Scientist: What surface does the binder cover on this bacterial creatinase N-terminal domain-containing protein?

Colleague: A patch of helices and loops, where tryptophan, phenylalanine and leucine side chains lie among several glutamates. Every structure and binding outcome here is computed, not measured.

Scientist: The target sequence is: MRGKEKDEEMKSKRATSIEHRITVLGQKIKKEKIEAFLIKGTENVSYLSHYWIEGEILLSSRDKFFITTSLFAEEAKSRLNGWQIVIQKDSFEKTISEICKKLRGKRVGFEASHFSFAEYERLRKIKEVEWVPFSGLIESQRAIKDVGELTCIEERKLLK

The starting minibinder, our first baseline, is: MSKIEELILKLAKAKTEDEAFEIVKELFKEKGLPGFPESEIREALIENGPYDRVKAVMRLLREYWLRQQ

Predicted starting complex, target first:
Amino acid sequence: MRGKEKDEEMKSKRATSIEHRITVLGQKIKKEKIEAFLIKGTENVSYLSHYWIEGEILLSSRDKFFITTSLFAEEAKSRLNGWQIVIQKDSFEKTISEICKKLRGKRVGFEASHFSFAEYERLRKIKEVEWVPFSGLIESQRAIKDVGELTCIEERKLLK
Amino acid sequence: MSKIEELILKLAKAKTEDEAFEIVKELFKEKGLPGFPESEIREALIENGPYDRVKAVMRLLREYWLRQQ
Repeated sequence: MRGKEKDEEMKSKRATSIEHRITVLGQKIKKEKIEAFLIKGTENVSYLSHYWIEGEILLSSRDKFFITTSLFAEEAKSRLNGWQIVIQKDSFEKTISEICKKLRGKRVGFEASHFSFAEYERLRKIKEVEWVPFSGLIESQRAIKDVGELTCIEERKLLK
Repeated sequence: MSKIEELILKLAKAKTEDEAFEIVKELFKEKGLPGFPESEIREALIENGPYDRVKAVMRLLREYWLRQQ
């Protein structure tokens, strides 16, 4: 029973940590009057999703979108409970454009330091929203260690 | 741990480019990708640290698959 209780406590702490990370980021983007935030940096994606799966995140007040291809869809669906898995079938910007139809006229933040100029030029062709650049927003949050991140370090140590 | 996760860890631990190259071939096979872009794979494996190497390879897998659609 002792080992079972410890396992459930660790799972509970991990789930709380993930929820806290999403909530904190959501509060930050709301304060900046941003309806959604596009996250591309691999370390930031894994920080928010808890797993190291190839993809991007679009976080809004209502939805947590994890964007990937069918190549990684099985892993994403099996690991990312509570996320809406979006399958990119063509270009990244076409996939984002479809989501942005729900965000028409809104301000959408993005991680400017993780986009090349060419990537941003393609992104900005999506005229339905106003693209607002940010740098370091998630990185500053990551600098404050939490219980879930400390636990996950062991699971990711080989990739650092 | 899935086969893909095992291969990713092996890729991170690879000591030589040739060892890493063979692991990437297995990744392509395991994911059922048609063909094998040898020069692009070699270029992705030039990355210095094991973390950057894995990132470059996983991005290449995604981009290659998209080109095959």

Round one makes two replacements: Y to E at position 51, in a loop, and L to E at position 66, in helix 4. What happens?

Colleague: The pair is predicted to be damaging. Binder Y51 hydrogen-bonds to target E43 and rests on target W52, while binder L66 lies against target T69. The variant has no reliable placement, so its contacts are unknown, but glutamates may suit this acidic surface poorly.

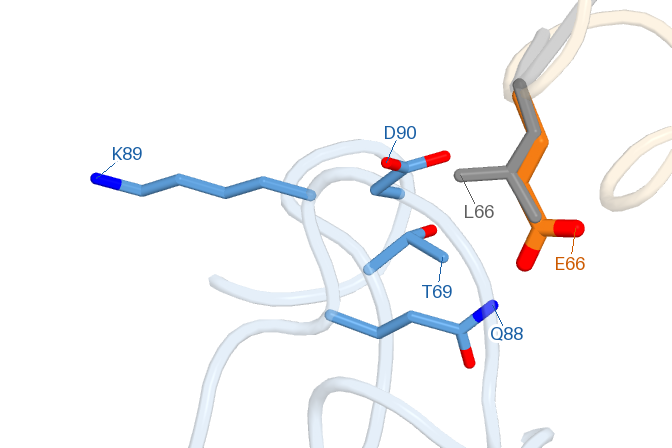
L to E at position 66, overlaid on the baseline pose near target T69 and Q88, with the old side chain gray, the new orange and target residues blue. Dashes in these pictures mark polar contacts in a single prediction; the discussion ignores those that don't recur across predictions.

Scientist: What about K to R at position 31, in helix 2?

Colleague: That alone is predicted to be damaging. The lysine lies across target L71 and F72, hydrogen-bonds to the L71 backbone and forms a salt bridge with target E75. Arginine keeps the charge yet docks uncertainly, so its broader tip may fit badly.

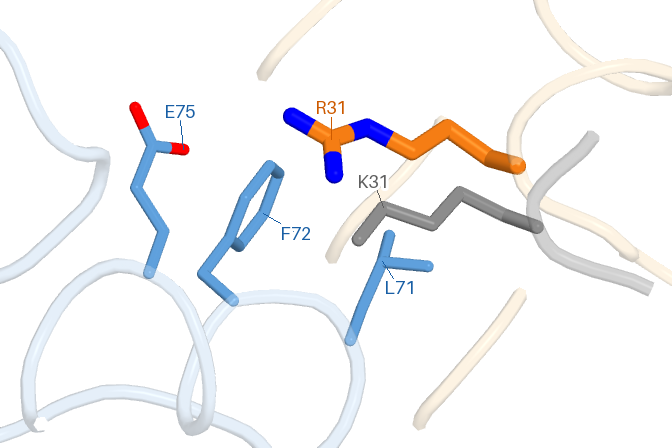
K to R at position 31, beside target L71, F72 and E75.

Scientist: And K to S at position 13 in helix 1, with R to E at 62 and L to Y at 66 in helix 4?

Colleague: Together they are predicted to be damaging, and no clear pose emerges. Binder K13 only grazes target L158, but binder R62 forms salt bridges with target E54 and E56, hydrogen-bonds to Q88 and packs against T69. Reversing that charge plausibly brings repulsion, though the other replacements may contribute.

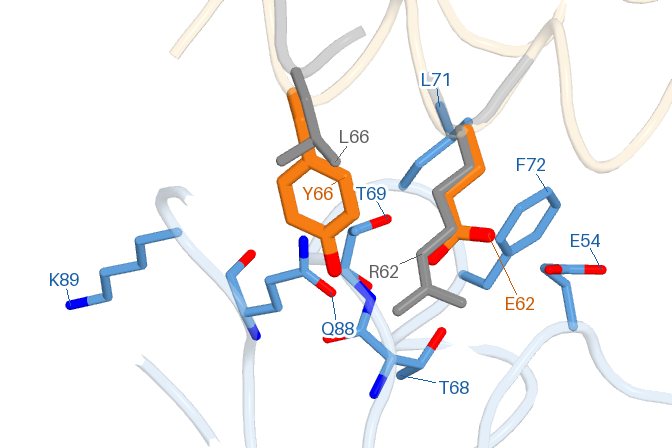
R to E at position 62 and L to Y at 66, overlaid near target E54, T69 and Q88.

Scientist: Round four has L to Q at loop position 33 and R to M at 62.

Colleague: This combination is predicted to be damaging. Glutamine puts a polar group where leucine meets target L71, and methionine cannot make arginine's salt bridges. Either could explain the uncertain docking.

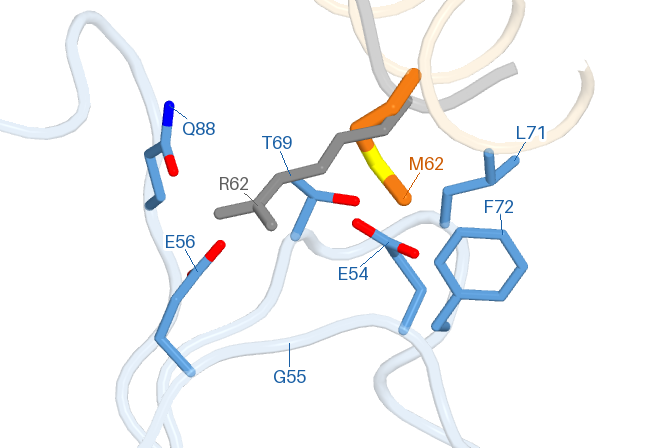
R to M at position 62, overlaid near target E54, E56 and Q88.

Scientist: How about K to H at position 31, with R to Y at 59 in helix 4?

Colleague: They are predicted to be damaging, leaving the complex poorly defined. Histidine is short and mostly neutral, so it is unlikely to reproduce lysine's contacts. Binder R59 sits near target K40, a like charge, but removing that charge does not rescue this variant.

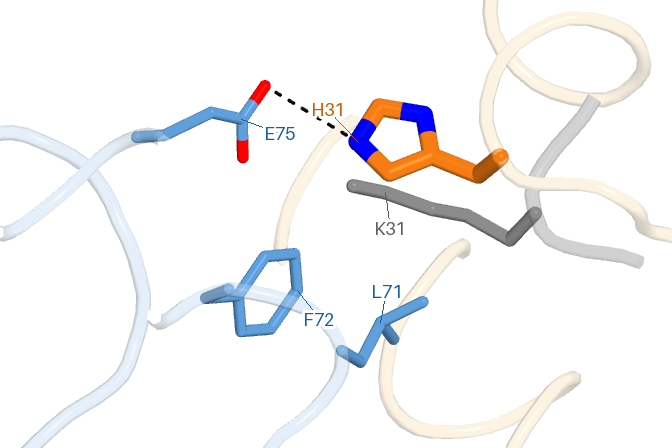
K to H at position 31, beside target L71, F72 and E75.

Scientist: And K to F at position 13 with K to Y at 31?

Colleague: These are predicted to be tolerated, about level with the baseline, which stays. Binder Y31 still packs against target L71 and F72 but loses the hydrogen bond and salt bridge. Binder F13 meets target R156 and K160. Elsewhere, binder R59 gains contacts with target T42 and E54, and binder R62 with F72, while binder L9 leaves target L158. Gains may offset losses, so a charge at position 31 does not look indispensable.

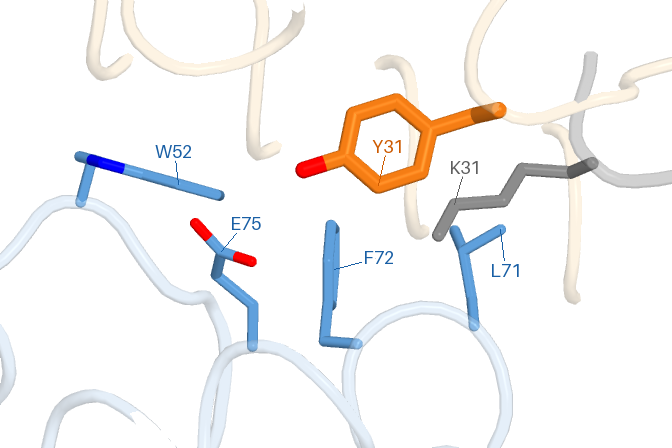
K to Y at position 31, beside target W52, L71, F72 and E75.

Scientist: Round seven brings E to D at position 5, in helix 1, and R to N at 59.

Colleague: The two are predicted to be damaging, with no dependable pose. Binder E5 forms a salt bridge with target R79, which the shorter aspartate may struggle to reach. The asparagine's share is unknown.

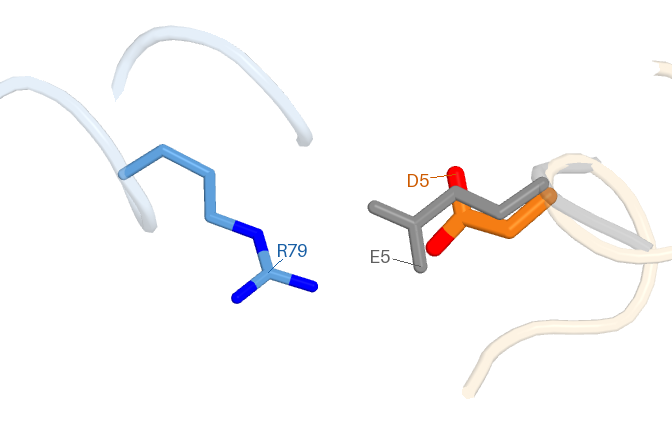
E to D at position 5, overlaid near target R79.

Scientist: What of R to F at position 62 and L to N at 66?

Colleague: That pairing is predicted to be damaging, and its placement is unresolved. Phenylalanine offers no charge to target E54 and E56, and asparagine gives target T69 less nonpolar surface than leucine does.

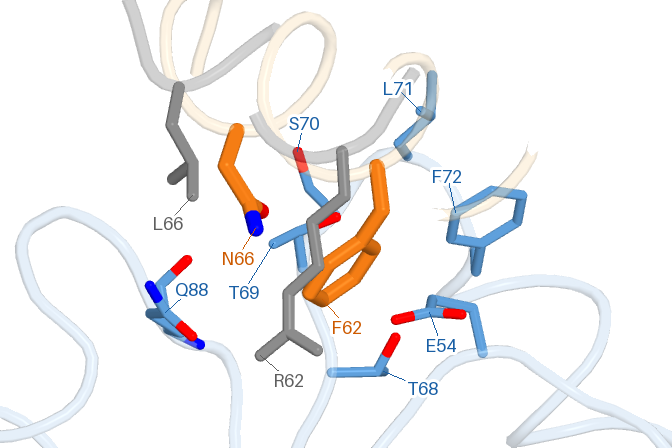
R to F at position 62 and L to N at 66, overlaid near target E54, T69 and Q88.

Scientist: Next, I to T at position 4, in helix 1, with L to Y at 66?

Colleague: The result is predicted to be damaging. Binder I4 only brushes target E75, and tyrosine may be too bulky beside target T69. With no trustworthy pose, the contacts cannot settle the cause.

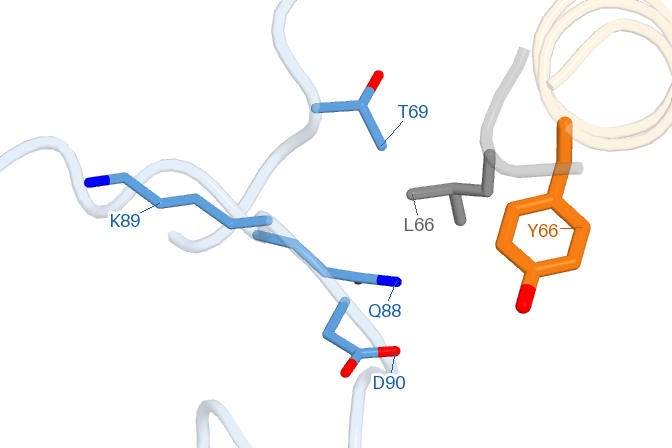
L to Y at position 66, near target T69, Q88, K89 and D90.

Scientist: Round ten combines E to D at position 5, K to R at 31 and M to L at 58, in helix 4.

Colleague: The set is predicted to be damaging, again without clear docking. Binder M58 rests on target F72, but we learn little about leucine there, since the arginine at 31 is unfavorable by itself.

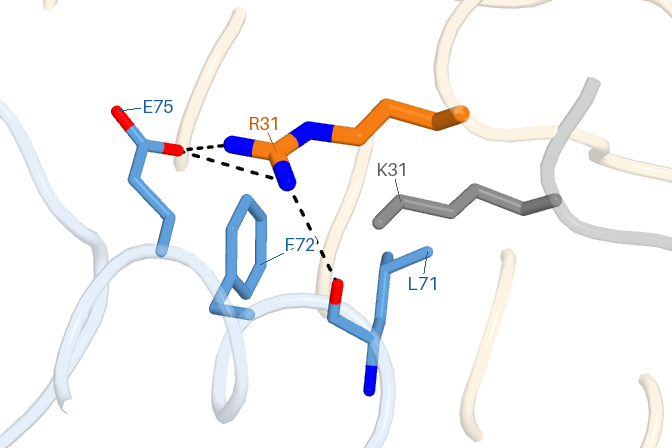
K to R at position 31, with target L71, F72 and E75.

Scientist: And Y to V at position 51 with R to L at 59?

Colleague: Both together are predicted to be damaging, and the binder finds no convincing position. Valine cannot copy tyrosine's hydrogen bond to target E43 and offers target W52 less surface, though the leucine could equally be responsible.

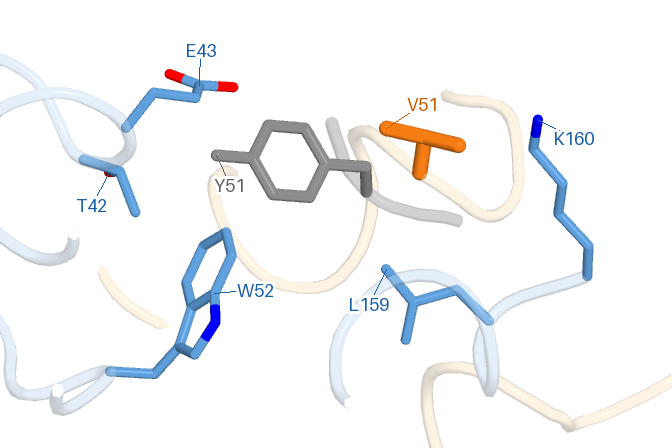
Y to V at position 51, near target E43, W52 and L159.

Scientist: What about V to I at position 54, in helix 4, with L to E at 66?

Colleague: This variant is predicted to be damaging, with an uncertain pose. Binder V54 touches target W52, where isoleucine might crowd, while glutamate replaces the nonpolar partner of target T69.

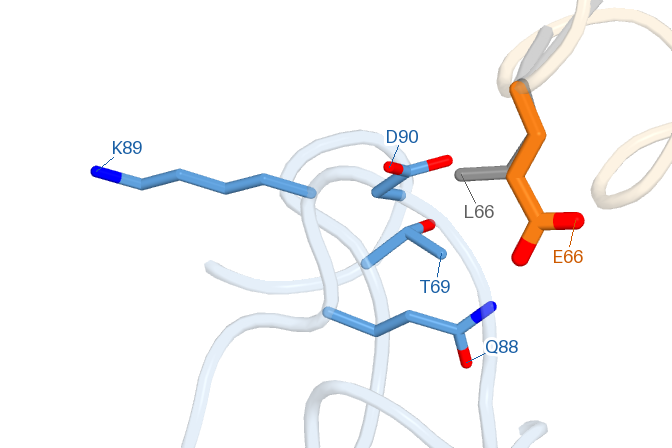
L to E at position 66, overlaid near target T69 and D90.

Scientist: And A to S at position 56, in helix 4, also with L to E at 66?

Colleague: It too is predicted to be damaging, and no stable placement appears. Binder A56 makes no consistent target contact, so suspicion falls on the recurring glutamate, although that never appears alone.

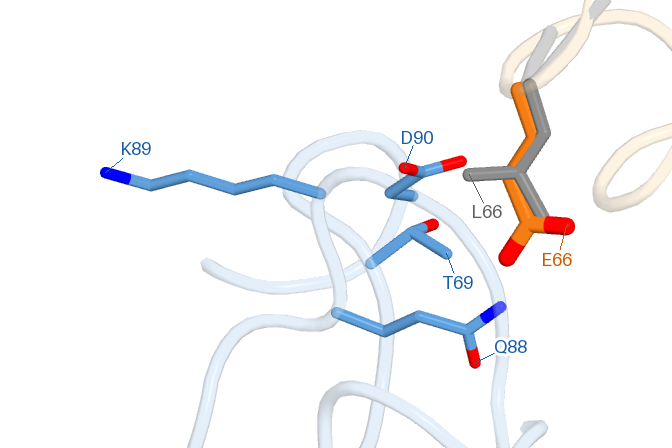
L to E at position 66, overlaid near target T69, Q88 and K89.

Scientist: Round fourteen is I to K at position 8, in helix 1.

Colleague: It is predicted to be strongly advantageous and becomes the baseline. The isoleucine hardly reaches target L159, whereas lysine hydrogen-bonds to the backbone of target W52 and forms a salt bridge with target E75. Its long, flexible chain apparently delivers a positive charge to both acceptors. Binder R59 also gains a hydrogen bond to target T42, and binder L9 loses contact with target L158.

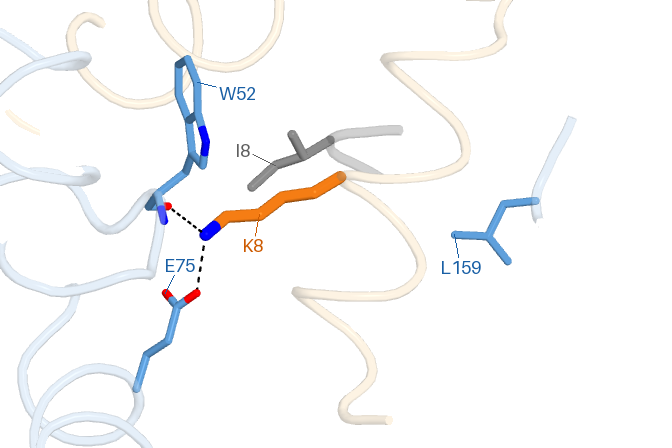
I to K at position 8, beside target W52, E75 and L159.

Scientist: From there, K to E at position 8 and K to Y at 55, in helix 4?

Colleague: They are predicted to be severely damaging, with no credible pose. Glutamate cannot donate that backbone hydrogen bond and would likely repel target E75. Binder K55 lies against target T42 and W52 and forms a salt bridge with E43, which tyrosine cannot keep, but its share is unclear.

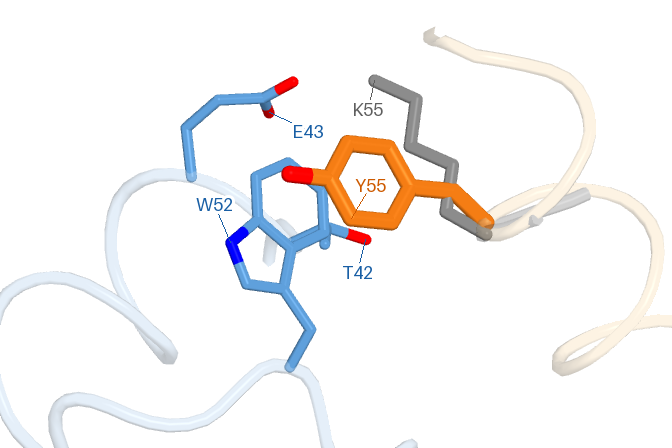
K to Y at position 55, overlaid near target T42, E43 and W52.

Scientist: How about E to W at position 5 and M to R at 58?

Colleague: That pair is predicted to be highly damaging, and the docking becomes unreliable. Tryptophan removes a like charge near target E75 but forfeits the salt bridge to target R79. Arginine may bury a charge where methionine meets target F72.

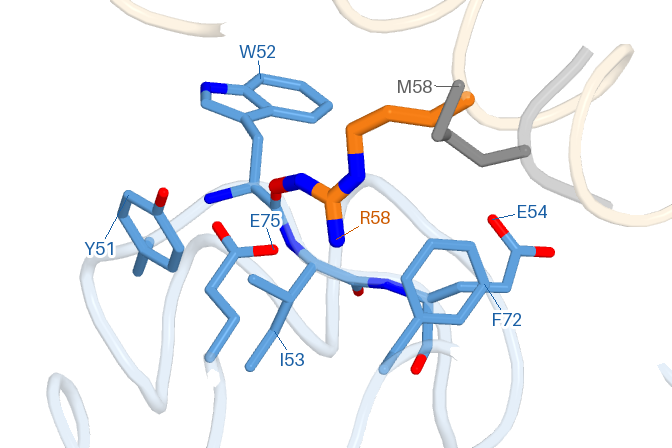
M to R at position 58, near target W52, I53 and F72.

Scientist: Round seventeen has Y to F at position 51 and M to L at 58.

Colleague: The combination is predicted to be advantageous, and both carry forward. The ring at 51 moves from target W52 to L159 and K160. Binder L58 keeps the contact with target F72 and adds W52, suggesting that branched leucine fits well between the aromatics, though neither replacement is isolated. Binder I4 also gains target L71 and F72, and binder V54 gains W52. Binder K31 loses its hold on target L71, and binder W65 leaves T69.

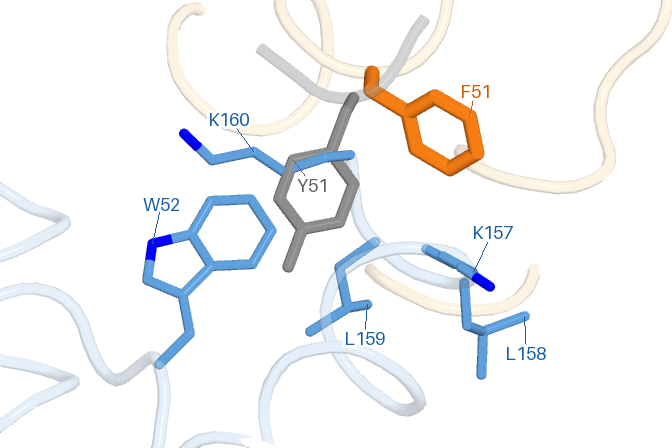
Y to F at position 51, near target W52, L159 and K160.

Scientist: And F to D at position 51, K to F at 55, and W to Y at 65 in helix 4?

Colleague: These are predicted to be advantageous, giving a new baseline with a shifted pose. Binder D51 gives up the ring's contacts and has no lasting partner. Binder F55 extends lysine's packing on target T42 and W52 to E43 and S46, plausibly through its broad face. Binder Y65 keeps tryptophan's hydrogen bond to target S70 and contact with L71, and adds T69. Binder E5 and K8 now reach target Y51, and binder A12 meets W52. Binder I4 leaves target L71 and F72, and binder E5 moves away from E75. No single replacement can take the credit.

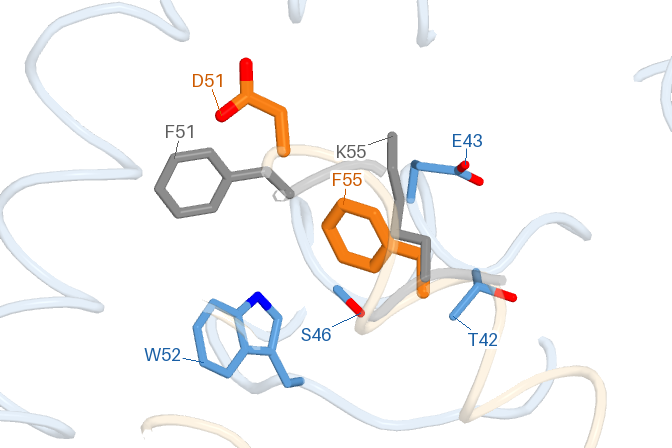
K to F at position 55 and F to D at 51, near target T42, E43, S46 and W52, with the old binder overlaid on the new pose.

Scientist: Which design is best overall?

Colleague: That one, predicted to be far better than the start, with a confidently modelled interface. It carries the new K8, D51, F55, L58 and Y65.

Its sequence is: MSKIEELKLKLAKAKTEDEAFEIVKELFKEKGLPGFPESEIREALIENGPDDRVFAVLRLLREYYLRQQ

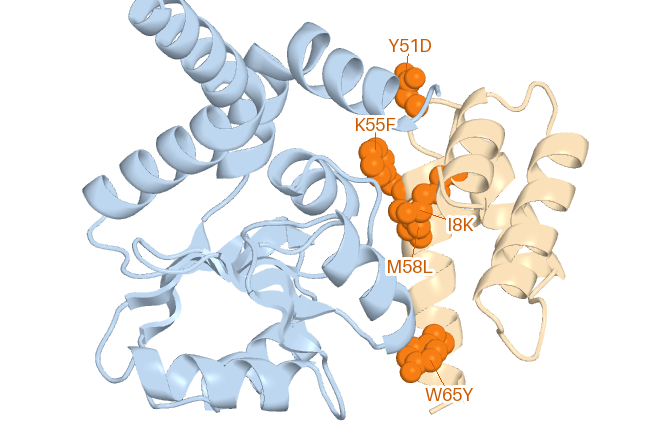
The final complex, with the target pale blue, the binder pale orange and side chains differing from the start as orange spheres.

Scientist: So what does this target want from a binder?

Colleague: The predictions favor nonpolar packing around target W52, L71 and F72, flanked by matched charges. The clearest gain is lysine at binder position 8, reaching target E75 and the W52 backbone. The best design covers W52 with binder A12, V54, F55 and L58, and L71 with binder K31, L33 and Y65. Binder E5 pairs with target R79, binder R59 with target E43, and binder R62 with target E54 and E56. Position 51 can do without a ring in that pose.

The predictions disfavor arginine at 31. They also argue against an acid at 8, a charge at 58, and replacing binder E5, R59, R62 or L66, though that evidence comes only from combined replacements.